# Tuning a nanobody against the bacterial UPF0235 protein EDR02_08970

The target sequence: MRAILSDHPDGAVIEILCQPGAVRNELVGVHSDALKIRLSAPPERGRANRMLCGYVAEVLGVSRGDVRVQSGTRSRRKRLLVVAKSAKDVLVKVADALHRQA

The starting nanobody: QVQLVETGGGSVQAGDSLTLSCAASERISSFIIVGWYRQVPGKEREPVAALRISDGATNYADSVEGRFTISRDNAKNTMYLRMSSLKPEDTAVYYCAALSRSSSNGLKQYWGQGTQVTVSS

In silico complex, binder last:
């Protein structure tokens, strides 16, 4: 089973479980070794992927351009690259985000 | 494998107090965040309170701030949610949750089974 985070030469990769068509963007929690996120984006995959990257950047406190879809562009389960951050750094940011959502 | 067991739910009147307990099978100090969530049938589960283990920082949903208190007893491996000034809108199933490190790059969130809290007017 793949860990929620892994190191990458260009940064860190985070596993996302994406649920589009929601009322608003939400950080749900950790499910199936992925960060589960609800998105308000319509079904169009390009729009959903752009919104997802923007929301993850906001949640993690990094620049929007520093979050890219690494794989799973047509899948609910996606891998996003967070540029120039280690997996450890991103894990801290994820934990902080989960604490703040309360 | 971490187990979380909630107790203390029940039926009370508006204005009453109630304390929920969550016993953990691991030391509370080994988690990153512990917390409480609640769910009303037909709605999404929502966060209620969270406690960060590293520094003790707490965070509360706006709807419960000032009325609910999250706490822990490390010796008993138990966390608590003290609920005061209860309102009918606090009626829900309450879940204990813990976020733990599962590996150097892994996170695992554990959930209890839930305990019903019913507040009558």
């Amino acid at each position: 089973m793949r860990a929620i985070l892994s190191d990458h030469p260009d940064g860190a990769v985070i596993e996302i479980l994406c649920q589009p068509g929601a009322v608003r963007n939400e950080l749900v929690g950790v499910h199936s070794d992925a960060l589960k996120i609800r998105l308000s984006a319509p079904p169009e995959r390009g729009r959903a992927n752009r919104m997802l990257c923007g929301y993850v950047a906001e949640v993690l406190g990094v620049s929007r351009g520093d979050v890219r879809v690494q794989s799973g562009t047509r899948s609910r389960r996606k891998r996003l690259l967070v540029v120039a951050k280690s997996a450890k750094d991103v894990l801290v940011k994820v934990a902080d985000a989960l604490h703040r959502q309360a | 494998q971490v187990q979380l067991v909630e107790t203390g739910g029940g039926s009370v009147q508006a204005g009453d107090s109630l304390t929920l307990s969550c016993a953990a099978s691991e030391r509370i100090s080994s988690f990153i965040i512990v917390g409480w969530y609640r769910q009303v049938p037909g709605k999404e589960r929502e966060p209620v309170a969270a406690l960060r283990i590293s520094d003790g920082a707490t965070n509360y949903a706006d709807s419960v701030e000032g009325r609910f208190t999250i706490s822990r007893d490390n010796a008993k491996n138990t966390m608590y949610l003290r609920m005061s000034s209860l309102k009918p809108e606090d009626t829900a199933v309450y879940y204990c949750a813990a976020l733990s490190r599962s590996s150097s790059n892994g996170l695992k969130q554990y959930w209890g089974q839930g305990t019903q809290v019913t507040v009558s007017s």

The site took in several target strands and a helix near the C-terminus. The binder's CDR3 lay against target Ile4 and Leu5 and the helix's nonpolar Leu91, Val94, Ala95 and Leu98. CDR2 met the polar end of that helix, around target Asp96 and His99.

Every structure and binding outcome here came from computation, with no experimental data behind it. Residues are numbered sequentially along each chain, without an antibody scheme. Substitutions were always in the binder, and each candidate was compared with the baseline, the best design up to that point.

## The helix tip and the N-terminal strand

With Asn59→Val and Asn105→His in place, predicted binding fell sharply. In the baseline, CDR2's Asn59 hydrogen-bonded to the backbone of target His99, Arg100 and Ala102, while CDR3's Asn105 packed against target Leu5 and paired with its backbone. Valine's side chain cannot hydrogen-bond, a plausible cause, but the candidate had no reliable docked structure in which to check.

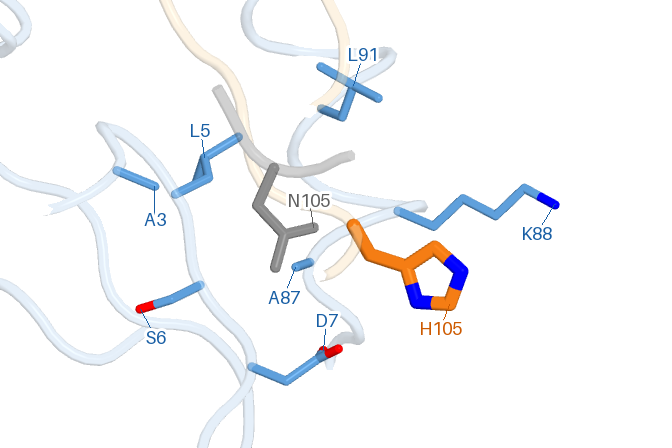
Asn105→His near target Leu5 and Asp7, with the old side chain gray, the new one orange and target residues blue. Each close-up shows one of several predicted models, with close polar atoms joined by dashes; the discussion ignores those that don't recur across predictions.

Together, Thr58→Gln and Asn59→Tyr greatly decreased the binder's predicted affinity. No convincing complex emerged. Thr58 had only grazed target His99, so suspicion fell on tyrosine, whose long ring could hardly put a polar group where asparagine's compact amide had been.

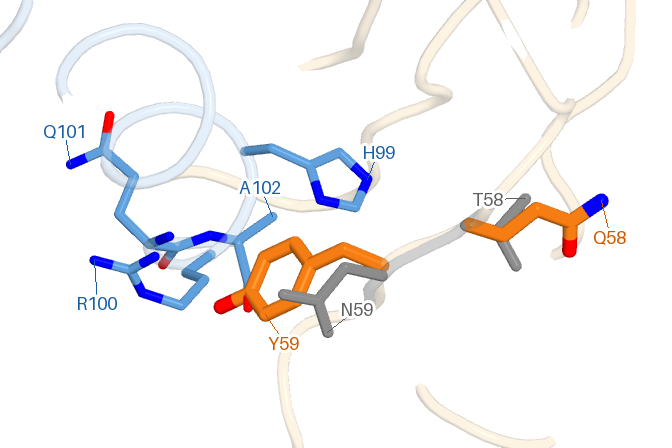
Thr58→Gln and Asn59→Tyr, laid onto the baseline pose beside target His99 through Ala102.

The Ile32→Phe and Asn105→Phe variant was dropped, with far worse predicted binding. CDR1's Ile32 had scarcely reached target Ala95, and Asn105 had sat against target Leu5. Either ring may have been too bulky, though the uncertain placement of the binder left that open.

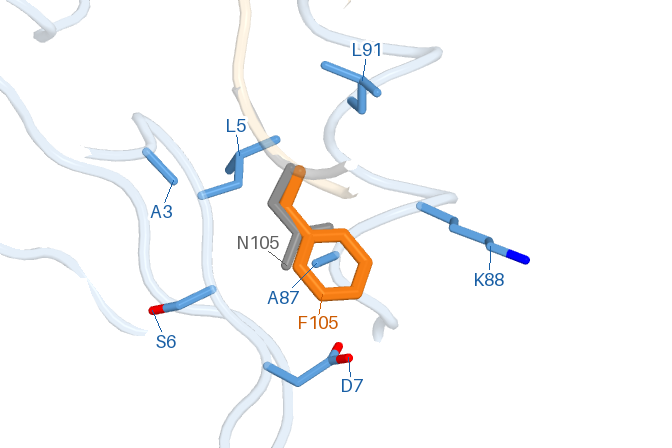
Asn105→Phe among target Leu5, Asp7, Lys88 and Leu91.

For Leu107→Ser, the model expected binding to fall steeply. This single change was enough to leave the binder without a dependable pose. CDR3's Leu107 had nestled against target Ile4, Leu91 and Val94, and a small, polar serine probably left that greasy patch unfilled.

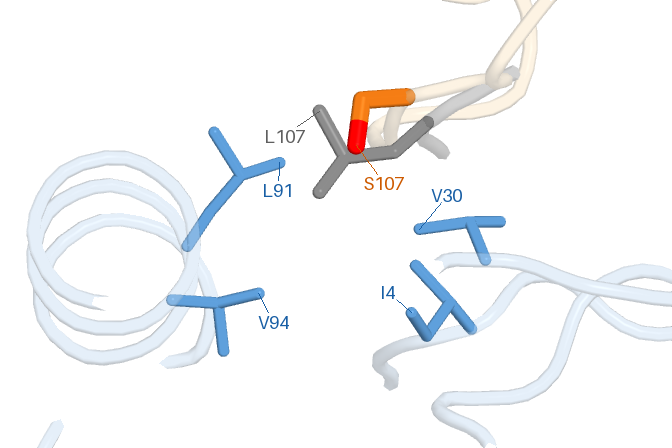
Leu107→Ser, laid onto the baseline pose beside target Ile4, Leu91 and Val94.

Carrying Ala57→Val and Asn59→Ile, the binder was predicted to bind much less readily. It could not be docked with confidence. Ala57 in CDR2 had hydrogen-bonded to target His99 through its backbone, which valine could also do in principle. But branching there might have crowded the approach, and isoleucine removed Asn59's hydrogen-bonding amide.

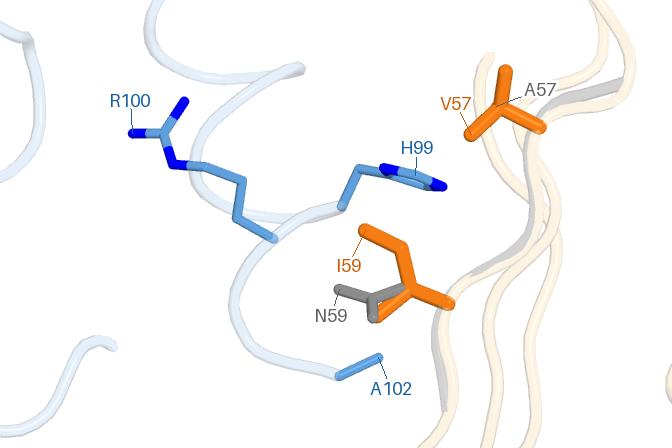
Ala57→Val and Asn59→Ile, laid onto the baseline pose near target His99, Arg100 and Ala102.

## Along the helix face

Asn59→Ser with Leu99→Phe rendered the binder far less potent in the prediction. Its position on the target became uncertain. Serine, though polar, may have been too short to replace Asn59's hydrogen bonds. Phenylalanine may equally have overfilled the spot where binder Leu99 had rested on target Ala95 and Leu98.

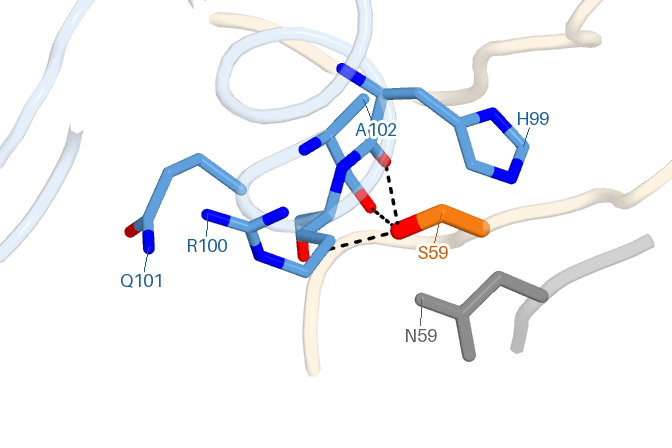
Asn59→Ser beside target His99 through Ala102.

With Ile32→Pro and Ala57→Ile, computed binding fell a long way. No trustworthy arrangement was found. Ile32 had offered little direct contact, but proline restricts the backbone and might have shifted neighboring Ile33, which packed on target Ala95, Leu98 and His99. Isoleucine could also have disturbed Ala57's backbone bond to target His99.

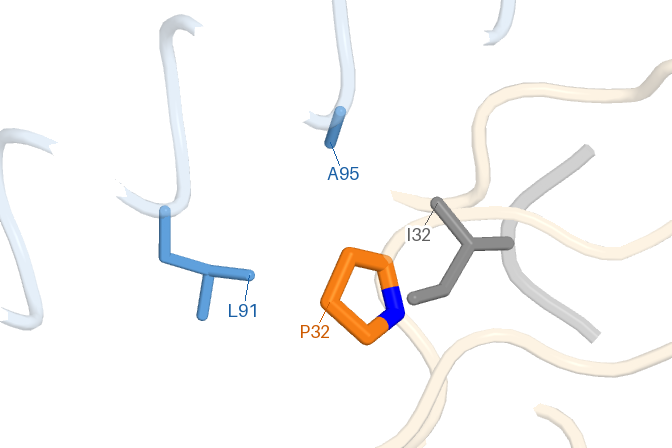
Ile32→Pro near target Leu91 and Ala95.

## CDR3 between strand and helix

The paired Ser104→Gly and Leu107→Met changes increased predicted affinity, and this candidate became the baseline. Met107 kept leucine's contacts with target Ile4, Leu91 and Val94, added packing on Leu5, and formed backbone hydrogen bonds with Ile4 and Leu5. Position 104 stayed peripheral, brushing target Asp7 instead of Leu91.

Binder Asn105 traded its backbone bond with target Leu5 for one to Asp7 and packed on Lys88. In the framework, Glu44 gained a salt bridge to target Lys36, while Tyr37 lost its bond to target Gln101. Glycine's freedom and methionine's flexible, nonpolar chain may both have helped the loop settle along the strand.

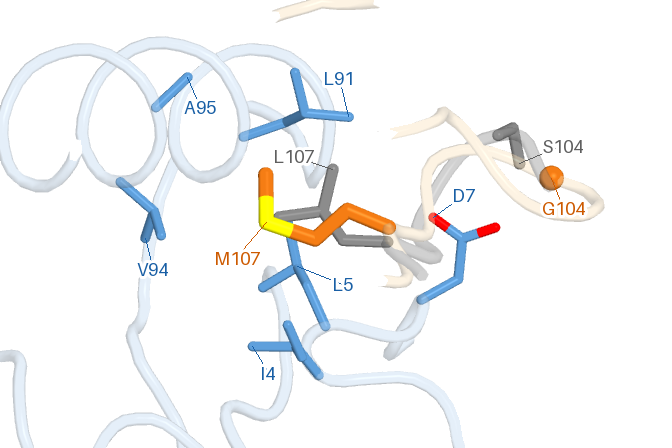
Ser104→Gly and Leu107→Met near target Ile4, Leu5, Asp7 and Leu91, with the old binder laid onto the new pose.

The Asn105→Asp and Met107→Leu variant was set aside, as it was predicted to bind worse. Asp105 lost the bond to target Asp7 and put a negative charge near that acid, a likely repulsion. Leu107 lost its packing on target Ile4, and binder Lys108 and Tyr110 slipped off target Ala3 and Met1. Leucine did retain both backbone bonds, so those did not require methionine.

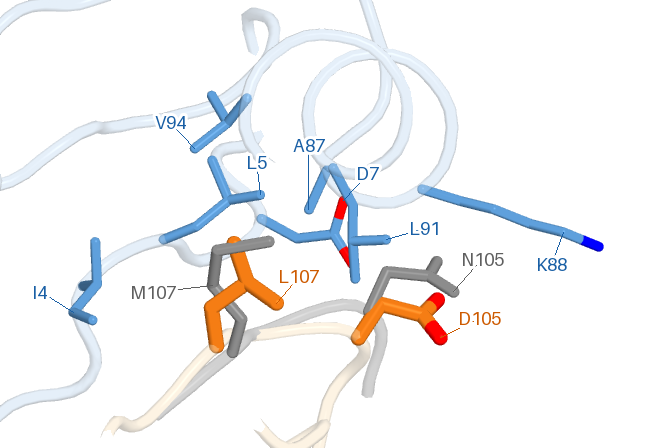
Asn105→Asp and Met107→Leu near target Ile4, Leu5, Asp7 and Lys88.

## Around the middle of the helix

For Arg52→Tyr with Thr58→Ser, the model expected a large fall in binding. It gave no credible complex. CDR2's Arg52 had formed a salt bridge with target Asp96 and packed on His99. Neutral tyrosine cannot supply that charge, which seemed a likelier cause than the change at Thr58, a residue hardly touching the target.

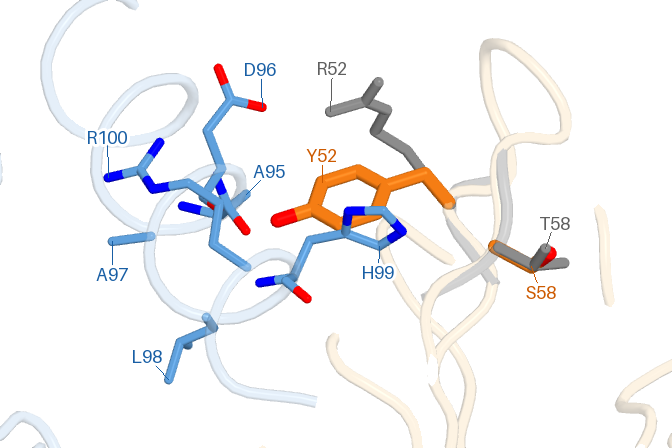
Arg52→Tyr and Thr58→Ser, laid onto the baseline pose near target Asp96 and His99.

Given Leu99→Gly and Gly104→Lys, the binder was expected to engage far less readily. Its docking was unresolved. Glycine removed the side chain that had covered target Ala95 and Leu98. Lysine might have suited nearby target Asp7, but it also took away glycine's flexibility, and the two effects could not be separated.

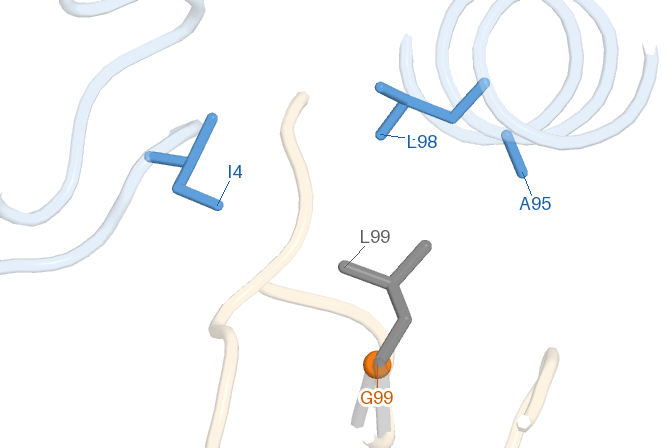
Leu99→Gly, laid onto the baseline pose beside target Ala95 and Leu98.

Ser102→Leu rendered the binder more potent in the prediction and was carried forward. This CDR3 serine had skimmed target Ala3 and Leu5, and leucine merely skimmed Ala3, so local contacts did not explain the gain. Elsewhere, binder Met107 reached target Ala95, and binder Asn59 gained packing and another hydrogen bond with His99 while releasing Arg100's backbone. A few contacts at the target's N-terminus were lost. The benefit may have come from a small shift in seating.

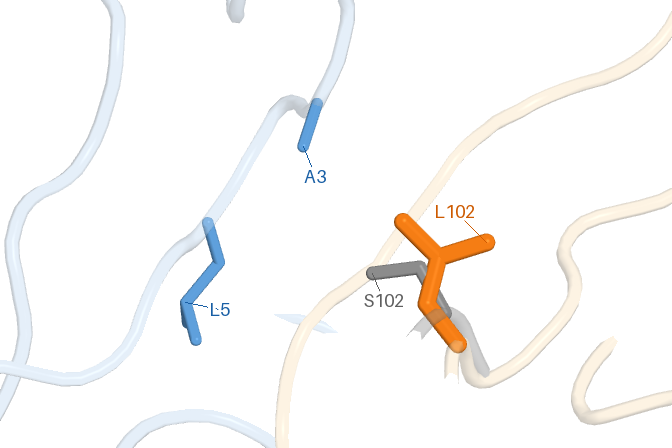
Ser102→Leu near target Ala3 and Leu5.

With Asn59→Asp and Arg101→Val, modelled binding dropped heavily. The binder had no well-defined placement. Aspartate matches asparagine's shape but cannot donate a hydrogen bond from its side chain, which may have mattered at target His99. Valine relieved a like-charge pairing between CDR3's Arg101 and target Lys88, but shortened the chain that had packed on target Leu91.

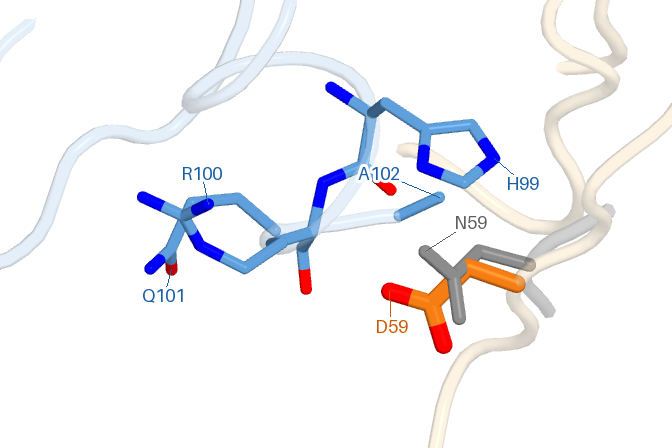
Asn59→Asp beside target His99 through Ala102.

The Ile32→Val change decreased predicted affinity. Isoleucine had lightly touched target Leu91 and Ala95, whereas valine brushed only Ala95. Binder Asn59 lost its added contacts with target His99 and returned to Arg100's backbone, and Met107 left target Ala95. Removing one carbon at the rim apparently undid much of the recent reseating.

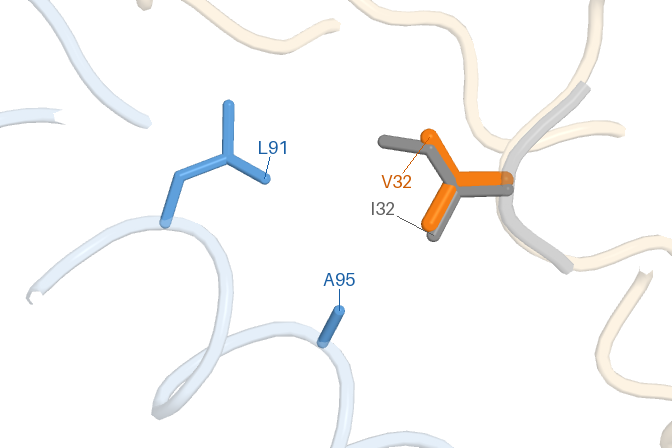
Ile32→Val near target Leu91 and Ala95.

The Leu99→Val variant was discarded, being predicted to bind far worse. Leucine had packed on target Ala95 and Leu98, while the shorter valine only just reached Leu98. Binder Asn59 also lost a hydrogen bond to target His99, and framework Trp111 came off target Val30. Nonpolar character alone seemed insufficient here without leucine's reach.

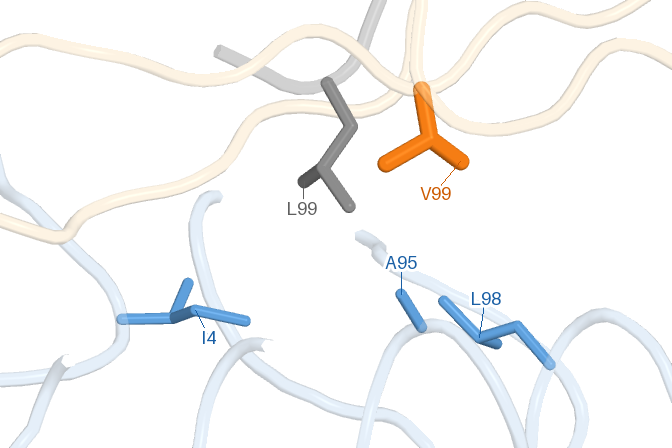
Leu99→Val beside target Ile4, Ala95 and Leu98.

## The start of the helix and the N-terminus

For Ile33→Thr with Arg101→Asp, the model expected binding to fall markedly. No pose was reliable. Threonine offered less nonpolar surface where Ile33 had packed on target Ala95 and His99. Aspartate could in principle attract target Lys88, but it lacked the long chain that Arg101 had laid against target Leu91.

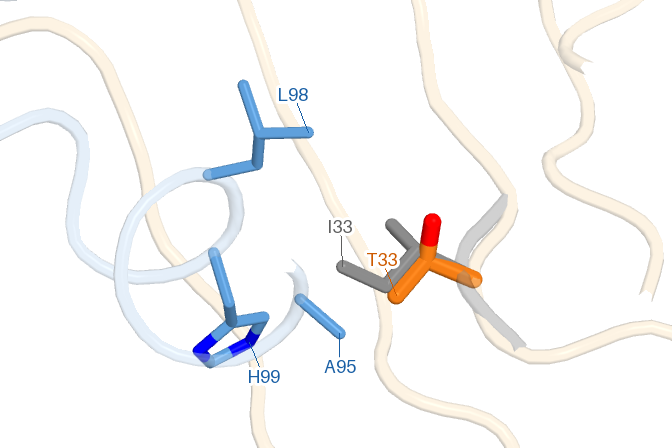
Ile33→Thr, laid onto the baseline pose beside target Ala95, Leu98 and His99.

Bearing Ile32→Leu and Gly106→Met, the binder was predicted to bind more readily, and both were kept. CDR3's Gly106 had only brushed target Leu5, Ser6 and Leu91, whereas methionine packed on target Met1, Ala3 and Ser6. Binder Arg101 also gained packing on target Lys88. Leu32 barely met target Leu91, making methionine's added coverage the likelier source of the gain, though neither substitution was tested alone.

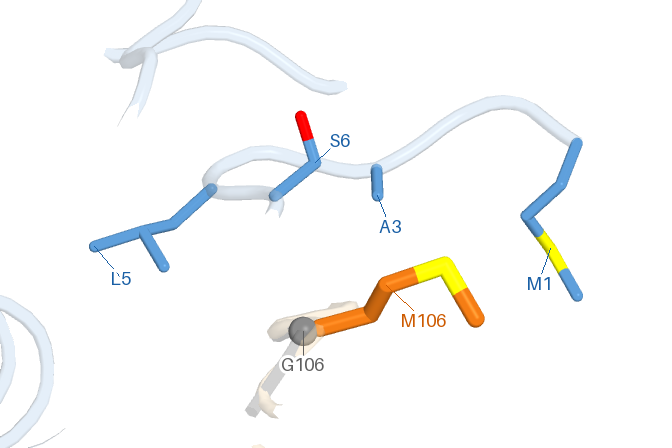
Gly106→Met near target Met1, Ala3, Leu5 and Ser6.

Leu51→Phe with Arg101→Tyr rendered the binder much less potent by prediction. CDR2's position 51 just grazed target His99 with either side chain. Tyr101 kept the contact with target Leu91 and removed the like-charge pairing, but no longer packed on Lys88. Binder Asn59 gained packing on target Arg100, while binder Leu99 lost target Leu98. That last loss may have mattered, although the contacts only partly explained so large a fall.

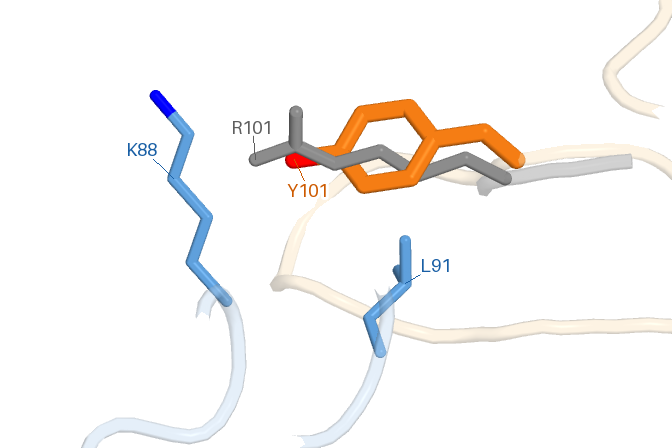
Arg101→Tyr beside target Lys88 and Leu91.

## What the target wants

The best design carried Ile32→Leu, Ser102→Leu, Ser104→Gly, Gly106→Met and Leu107→Met. It had a confidently modelled interface and far better predicted binding than the start.

Its sequence: QVQLVETGGGSVQAGDSLTLSCAASERISSFLIVGWYRQVPGKEREPVAALRISDGATNYADSVEGRFTISRDNAKNTMYLRMSSLKPEDTAVYYCAALSRLSGNMMKQYWGQGTQVTVSS

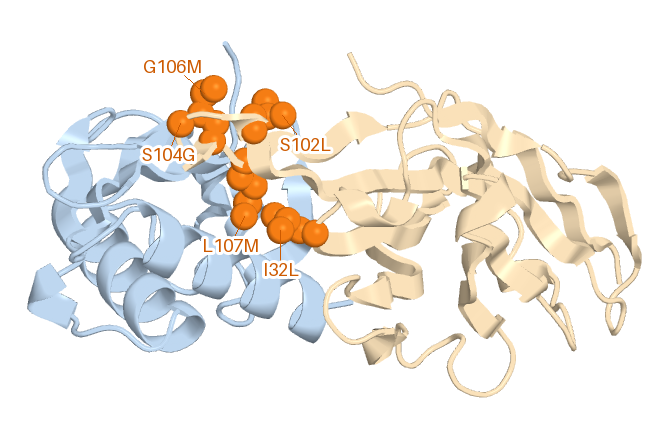
The whole final complex, with the target pale blue, the binder pale orange and side chains that differ from the start as orange spheres.

The predictions favored nonpolar side chains with enough reach along the target's helix and first strand. Binder Leu99 covered target Ala95 and Leu98, and Met107 spanned strand and helix while pairing with the backbone of target Ile4 and Leu5. Valine at 99 and serine at 107 were each very costly alone. At the rim, the predictions preferred Leu102, along with the pairs Gly104 with Met107 and Leu32 with Met106, the latter methionine covering the target's N-terminus.

At the helix tip, they favored keeping binder Arg52's positive charge against target Asp96, and small Ala57 and Asn59's amide against target His99. Nearby, they favored nonpolar Ile33, and farther along the helix the long Arg101, despite its charge near target Lys88. These positions were only changed in pairs, so their individual importance remained an inference.

The predictions argued against shortening the hydrophobic contacts, trimming position 32 to valine, or placing an acid at binder position 105 beside target Asp7. Every candidate that introduced an aromatic ring also fared much worse, though always alongside a second substitution.